# Reading the interface of a minibinder against a Lachnospiraceae cell surface protein

The binder covered a mixed surface on its target, a cell surface protein from Lachnospiraceae: an exposed strand edge, neighbouring strands bearing aromatic and basic side chains, and several loops. All structures here were computed, and the binding outcomes were predicted from them rather than measured.

Target sequence: MGIVLSLAGCGNKEKEIEISEVMGCYTIDVYSYEELAGNADYVMIGKVVDELGVDYKWPVMKENEDGTQTELTKPYTKYSVEVIENLKGELSQEEPIIITKKGGITKDGKFCDLYESDTLPVEGNEYVFYVYAQEDGRNLVSGPNSSIPLSDNHKELSTISEEARLDRESILEKVRNGVANQIDTGSEKGISKDDASVK

Starting minibinder, 86 residues: SPIFYGTTAKGERVSVALREVPDGFILSARRGDGEVVDFKAPDKAEILTPEFVAEVRERIGDDDPPVDQRTEPDALLDVLEAAVAS

Predicted complex (target, then binder):
Amino acid sequence: MGIVLSLAGCGNKEKEIEISEVMGCYTIDVYSYEELAGNADYVMIGKVVDELGVDYKWPVMKENEDGTQTELTKPYTKYSVEVIENLKGELSQEEPIIITKKGGITKDGKFCDLYESDTLPVEGNEYVFYVYAQEDGRNLVSGPNSSIPLSDNHKELSTISEEARLDRESILEKVRNGVANQIDTGSEKGISKDDASVK
Amino acid sequence: SPIFYGTTAKGERVSVALREVPDGFILSARRGDGEVVDFKAPDKAEILTPEFVAEVRERIGDDDPPVDQRTEPDALLDVLEAAVAS
């Protein structure tokens, strides 16, 4: 039965993978629901259907003083995501879409690269995703708080119902209020290839 | 100091080197065959501020500078992050 393949997420201490917290350059207050919403092209509730692999894109080369070179890669983890509900914009709900999450397990398998206060999506769980449509229409999810957990995958079933619903509803109230009161960051907006209007 | 380099979407090399000095850091940056430009920062966190990154882009002539999490990839930002992390 391969349905519950527990894909290694960042922060899974059971696998002894060390988190390498990445310093980033942020043009918004990544702790403001209003700026997160205003900066994103789409905001949606998504369920992770599958982890599709990790791309090690756009390597940085380190040239040491002795002339040897080391390749430093940046992991981008792809997921198939079922769009449960659109909160800003409209991504297609007819079939799962692909998102690319900046972050993931490094090429050598020793670290999990993540921004501060970020998490790596886990198969079967639901998140609020803040999506940046790229020039080629791909869906980028990047930065702190860009994947806000809505599922409580740590709790036993006997305790999940009320606490998970309260946490979920409280989070969603803040997310929806952030969208309603979003702060326009002035960024040029992108259009996803999965936008409902282009399908 | 090690040199970090990457390639822009237009195929140009962007390189940086970071060295510690008594009151902070000196970042040296270069695009293509251009001149090396030095920037002083009080700490590594300053190097990753939008204002600092924008100044580096301007000074080395990087004409298309996304400075936030909205886009991938960004060669200058990638090499700056690597240099700060090292």
């Amino acid at each position: 039965m391969g349905i519950v393949l527990s894909l290694a997420g960042c922060g899974n201490k059971e696998k002894e993978i060390e988190i390498s917290e990445v310093m980033g350059c942020y043009t918004i207050d990544v702790y403001s629901y209003e700026e997160l919403a205003g900066n994103a092209d789409y905001v949606m509730i998504g369920k992770v259907v599958d982890e599709l692999g990790v791309d090690y894109k756009w390597p940085v080369m380190k040239e040491n003083e002795d002339g040897t070179q080391t390749e430093l890669t940046k992991p981008y983890t792809k997921y198939s995501v079922e769009v449960i509900e659109n909160l800003k914009g409209e991504l297609s709900q007819e079939e799962p879409i692909i998102i690319t999450k900046k972050g993931g397990i490094t090429k050598d398998g020793k670290f999990c690269d993540l921004y501060e206060s970020d998490t790596l999506p886990v198969e079967g769980n639901e998140y609020v995703f803040y999506v940046y449509a790229q020039e080629d229409g791909r869906n980028l999810v990047s930065g702190p708080n860009s994947s806000i957990p809505l599922s409580d995958n740590h709790k036993e079933l006997s305790t999940i119902s009320e606490e998970a619903r309260l946490d979920r509803e409280s989070i969603l109230e803040k997310v929806r209020n952030g969208v309603a009161n979003q702060i326009d960051t002035g960024s040029e907006k992108g259009i996803s290839k999965d936008d409902a209007s282009v399908k | 100091s090690p040199i970090f380099y990457g390639t822009t979407a237009k195929g140009e090399r962007v390189s940086v080197a970071l060295r510690e000095v008594p009151d902070g850091f000196i970042l040296s940056a270069r695009r293509g065959d251009g001149e090396v430009v030095d920037f002083k920062a009080p700490d590594k966190a300053e190097i990753l501020t939008p204002e600092f990154v924008a100044e580096v882009r301007e000074r080395i002539g990087d004409d298309d500078p996304p400075v936030d999490q909205r886009t991938e990839p960004d060669a200058l930002l990638d090499v700056l992050e690597a240099a700060v992390a090292s």

The binder's first strand paired with target Met61 and Glu63. A long binder loop lay near target Tyr132, and the third helix faced target Lys74. Each mutant was compared with the parent sequence, meaning the best design up to that point.

## 1. Ser1→Glu, Ala45→Leu, Arg70→Lys, Val79→Arg

Versus the parent sequence, this mutant was predicted to be a far weaker binder. Binder Arg70 had formed a salt bridge with target Asp41 and hydrogen bonds to the target backbone at Asn39 and Glu188, while binder Val79 had rested against target Val60. The mutant could not be placed reliably, and no single substitution could be blamed.

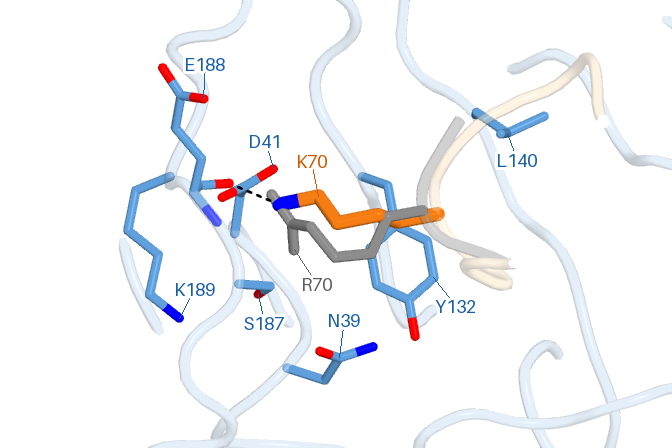
Arg70→Lys near target Asn39, Asp41 and Glu188, with the old side chain gray, the new one orange and target residues blue. Dashes in these pictures mark polar contacts in a single prediction; some don't hold up in repeat predictions, and the text doesn't count them.

## 2. Leu48→Met

The predicted effect of Leu48→Met on binding was an improvement. In the first helix, leucine had touched target Met23 and Gly24. Methionine also reached target Cys25, plausibly because it is longer and more flexible. Binder Glu81 gained a hydrogen bond to target Tyr115, although binder Gln69 loosened from target Tyr132. This mutant became the parent sequence.

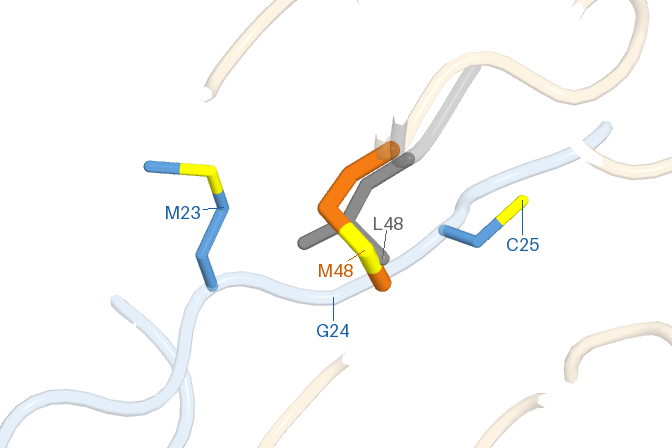
Leu48→Met beside target Met23, Gly24 and Cys25.

## 3. Pro50→Tyr

Relative to the parent sequence, Pro50→Tyr made a poorer predicted binder. Proline, in the second helix, had lain against target Cys25 and Thr27, whereas tyrosine kept only Thr27. The compact ring may have fitted this target loop better.

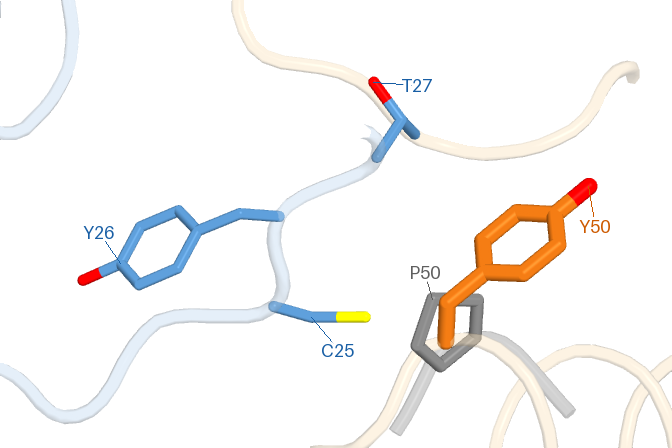
Pro50→Tyr beside target Cys25, Tyr26 and Thr27.

## 4. Tyr5→Ile, Val53→Ile, Glu81→Arg, Val84→Arg

This mutant was expected to bind much more weakly than its parent. Binder Ile5 preserved the backbone pairing but lost tyrosine's packing against target Met61 and its hydrogen bond to target Gln69. In the binder's third helix, Arg81 gave up the salt bridge to target Lys74 and the hydrogen bond to target Tyr115, and Arg84 lost target Met23. Reversing a charge near lysine was a plausible cost, though it was not tested alone.

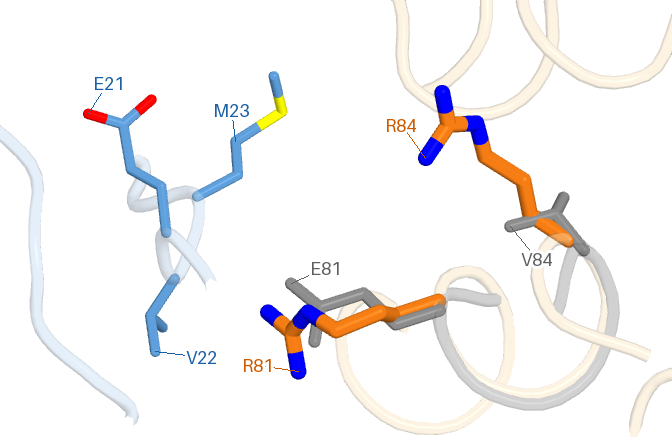
Glu81→Arg and Val84→Arg near target Glu21, Val22 and Met23, with the old binder laid onto the new pose.

## 5. Met48→Leu, Asp68→Phe, Gln69→Asp, Thr71→Asp

Judged against the parent sequence, the computed effect on binding was an improvement. The binder shifted, and its long loop engaged more extensively. Where Asp68 had touched target Thr27, Phe68 settled among target Tyr26, Ile28, Val30, Tyr132, Ser142 and Gly143, a largely nonpolar patch suited to an aromatic ring.

Binder positions 69 and 71 had only skimmed the surface. Now Asp69 hydrogen-bonded to target Asn39, and Asp71 to target Trp58. Asp71 also formed salt bridges with target Lys57 and Arg138, the partners of binder Glu72 in the starting design. The restored Leu48 made little contact. No substitution could be credited alone, and all four were carried forward.

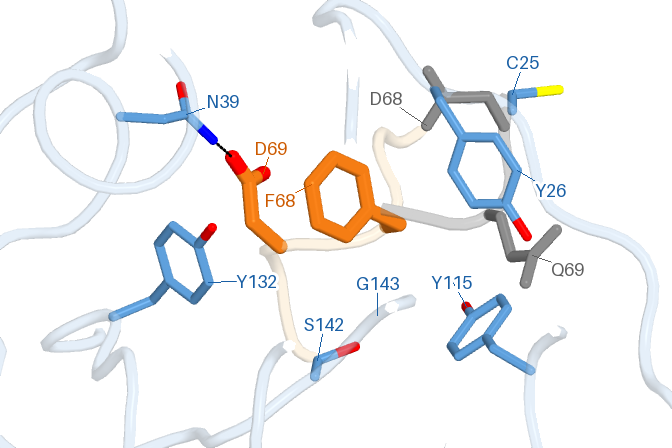
Asp68→Phe and Gln69→Asp near target Tyr26, Asn39 and Tyr132, with the old binder laid onto the new pose.

## 6. Asp78→Glu

Relative to the new parent sequence, Asp78→Glu made a far poorer predicted binder. This third-helix residue kept its salt bridge to target Lys74 and added contact with target Trp58, but binder Leu77 and Glu81 lost interactions around target Met23. The longer side chain may have nudged the helix, although the contacts hardly explained so large a drop.

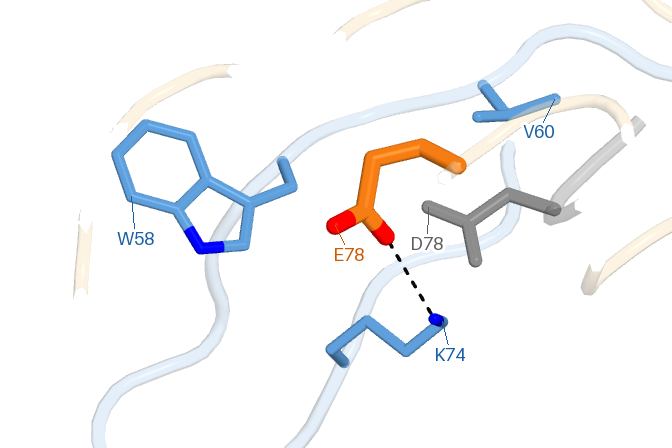
Asp78→Glu among target Trp58, Val60 and Lys74.

## 7. Asp74→Tyr

The Asp74→Tyr mutant was predicted to bind about as well as its parent, which was retained. Aspartate in this loop had only grazed target Cys25, and tyrosine found no lasting partner, so there was apparently little to gain or lose.

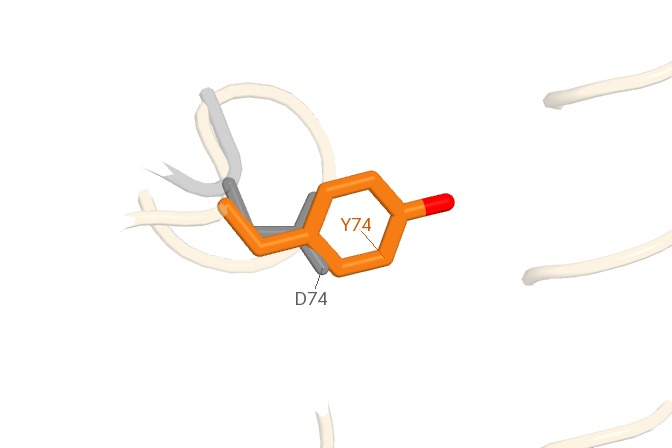
Asp74→Tyr, with the old binder laid onto the new pose and no target residue near enough to draw.

## 8. Ile3→Arg, Thr7→Pro, Lys10→Glu, Asp69→Gln

The modelled effect of these substitutions was a large reduction in binding. Binder Gln69 stayed against target Tyr132 but lost aspartate's hydrogen bond to target Asn39. Elsewhere in the binder, Arg3 kept its backbone pairing and position 10 remained off the interface. Pro7, lacking an amide hydrogen, might also have strained the first strand.

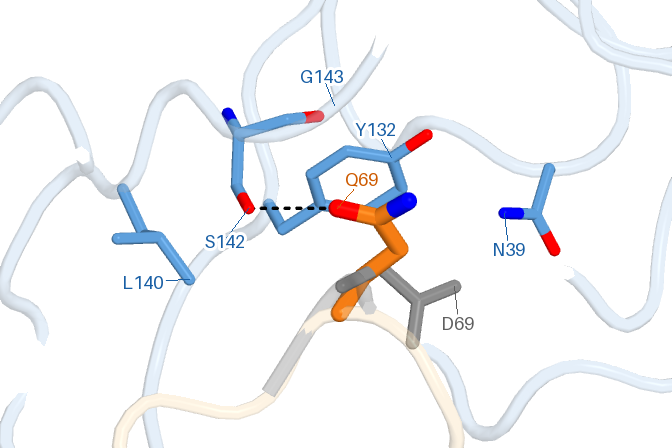
Asp69→Gln near target Asn39, Tyr132 and Ser142.

## 9. Ser1→Arg

Ser1→Arg made the design a much poorer binder in the prediction. The terminal serine had hydrogen-bonded to target Glu65 through its backbone, and the mutant yielded no trustworthy complex. Since arginine could in principle make the same bond, the contacts did not explain the result.

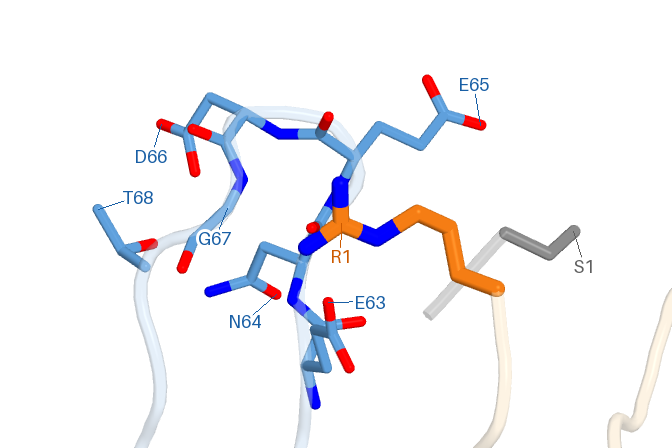
Ser1→Arg near target Glu63, Glu65 and Asp66, with the mutant laid onto the earlier design's pose.

## 10. Ile3→Asn, Phe4→Glu, Asp78→Phe, Ala82→Arg

Versus the parent sequence, this mutant was computed to be far weaker. Binder Glu4 gained a salt bridge to target Lys62 but lost phenylalanine's contact with target Val60. Binder Phe78 made the opposite trade, touching target Val60 and Leu72 while forfeiting the salt bridge to target Lys74. The binder's first two residues also lost their contacts, and the new interactions apparently did not compensate.

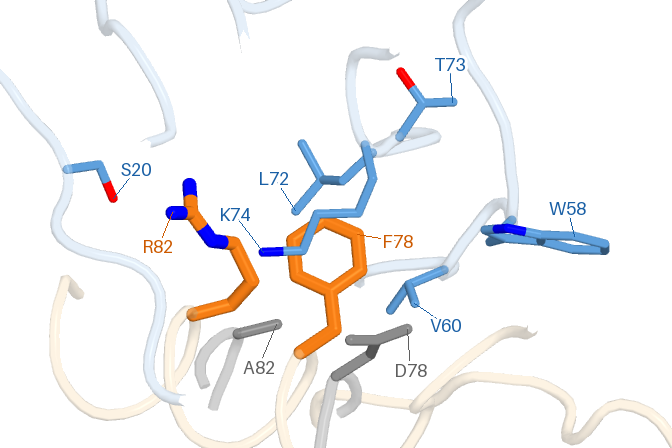
Asp78→Phe and Ala82→Arg near target Val60, Leu72 and Lys74.

## 11. Pro66→Ile, Phe68→Ile, Asp69→Val, Pro73→Met

The predicted effect on binding was a steep reduction. No dependable arrangement emerged, so only the old contacts offered clues. The binder loop gave up its aromatic ring, its hydrogen-bonding partner for target Asn39 and the proline that had met target Trp58. Removing both prolines may also have made it more flexible.

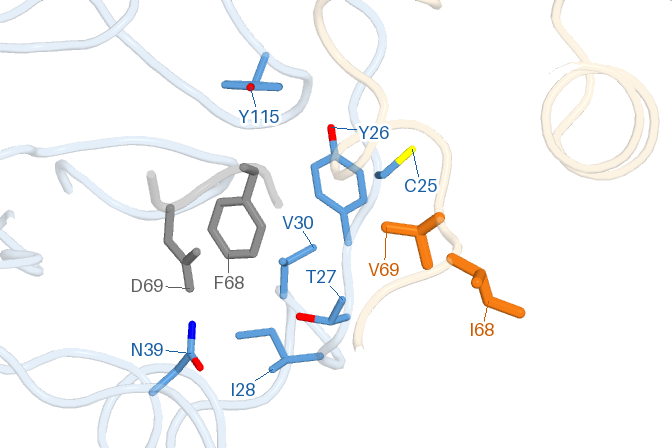
Phe68→Ile and Asp69→Val near target Tyr26, Ile28 and Asn39, with the mutant laid onto the earlier design's pose.

## 12. Asp69→Pro

Relative to the parent sequence, Asp69→Pro gave a far poorer predicted binder. Proline still touched target Tyr132, but the hydrogen bonds to target Asn39 and Gln134 vanished. Binder Phe68 also lost target Ile28 and its backbone bond to target Ser142. Aspartate therefore seemed both to anchor the loop and to help seat its neighbour.

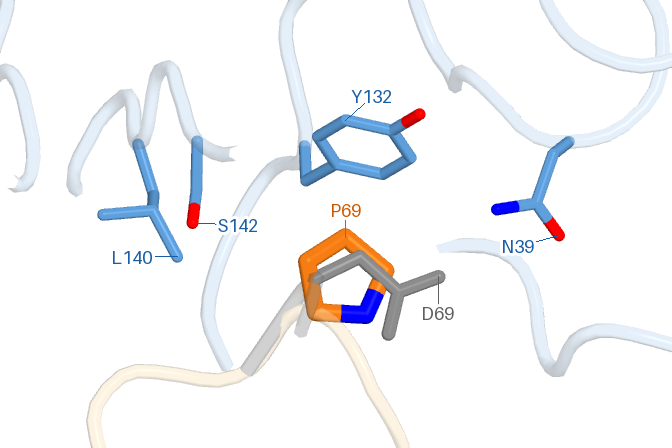
Asp69→Pro beside target Asn39, Tyr132, Leu140 and Ser142.

## 13. Leu48→Thr

The Leu48→Thr mutant was expected to be about as good a binder as its parent. Threonine rested against target Met23, which leucine had merely brushed. In the shifted pose this position appeared to matter little, and leucine was kept.

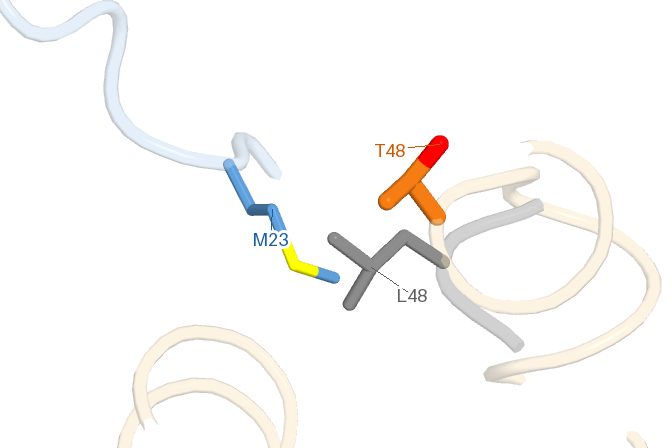
Leu48→Thr beside target Met23.

## 14. Ile3→Ala, Arg70→Ile, Glu72→Asn, Ala82→Leu

The computed effect of this combination was a large reduction in binding. Binder Ile70 lost arginine's hydrogen bond to the backbone of target Glu188, and binder Asp69 lost its bond to target Gln134. Of the other new residues, Ala3 kept the strand pairing, Asn72 stayed marginal and Leu82 packed against target Val60 and Leu72. A loosened loop was a plausible but unproven cause.

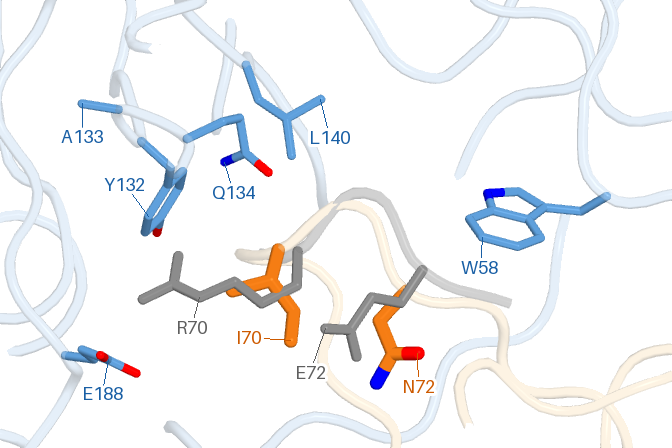
Arg70→Ile and Glu72→Asn near target Trp58, Gln134 and Glu188.

## 15. Asp78→Ala

Asp78→Ala made the design a much poorer predicted binder than its parent. Alanine lost the salt bridge to target Lys74, the binder moved, and its Phe68 slipped away from target Tyr26 and Ile28. Together with the glutamate result, this suggested that both charge and length mattered at position 78.

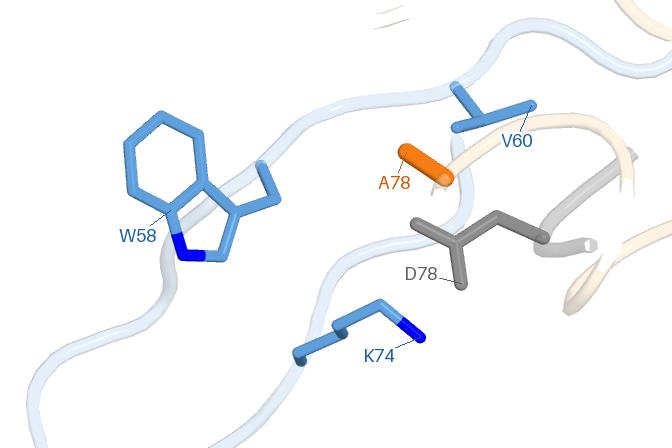
Asp78→Ala among target Trp58, Val60 and Lys74.

## What the target wanted from a binder

The best design was mutant 5, predicted to bind far better than the start. Because position 48 had reverted, it differed only by Asp68→Phe, Gln69→Asp and Thr71→Asp.

Final sequence: SPIFYGTTAKGERVSVALREVPDGFILSARRGDGEVVDFKAPDKAEILTPEFVAEVRERIGDDDPPVFDRDEPDALLDVLEAAVAS

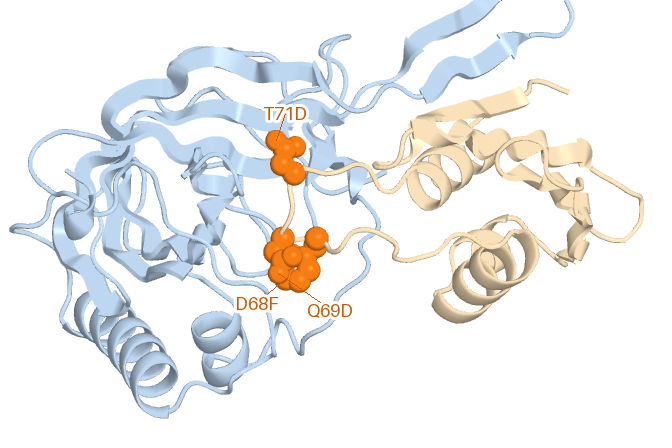
The final complex, with the target pale blue, the binder pale orange and side chains that differ from the start as orange spheres.

The predictions favored a binder loop with an aromatic ring at 68 for the patch around target Tyr26 and Tyr132, aspartate at 69 for target Asn39, arginine at 70 for the backbone of target Glu188, and an acid at 71 for target Lys57 and Arg138. In the third helix, they favored the short Asp78 alongside Glu81, both facing target Lys74, with nonpolar residues at 77 and 79. The first strand paired with the target's edge and presented the aromatic Phe4 and Tyr5.

Single substitutions argued for keeping binder Ser1, Pro50, Asp69 and Asp78, while the other preferences rested on grouped changes or contacts alone. Binder positions 48 and 74 tolerated the replacements tried. The predictions discouraged proline at 69, lengthening or removing the acid at 78, and trading the loop's polar anchors for hydrophobic side chains.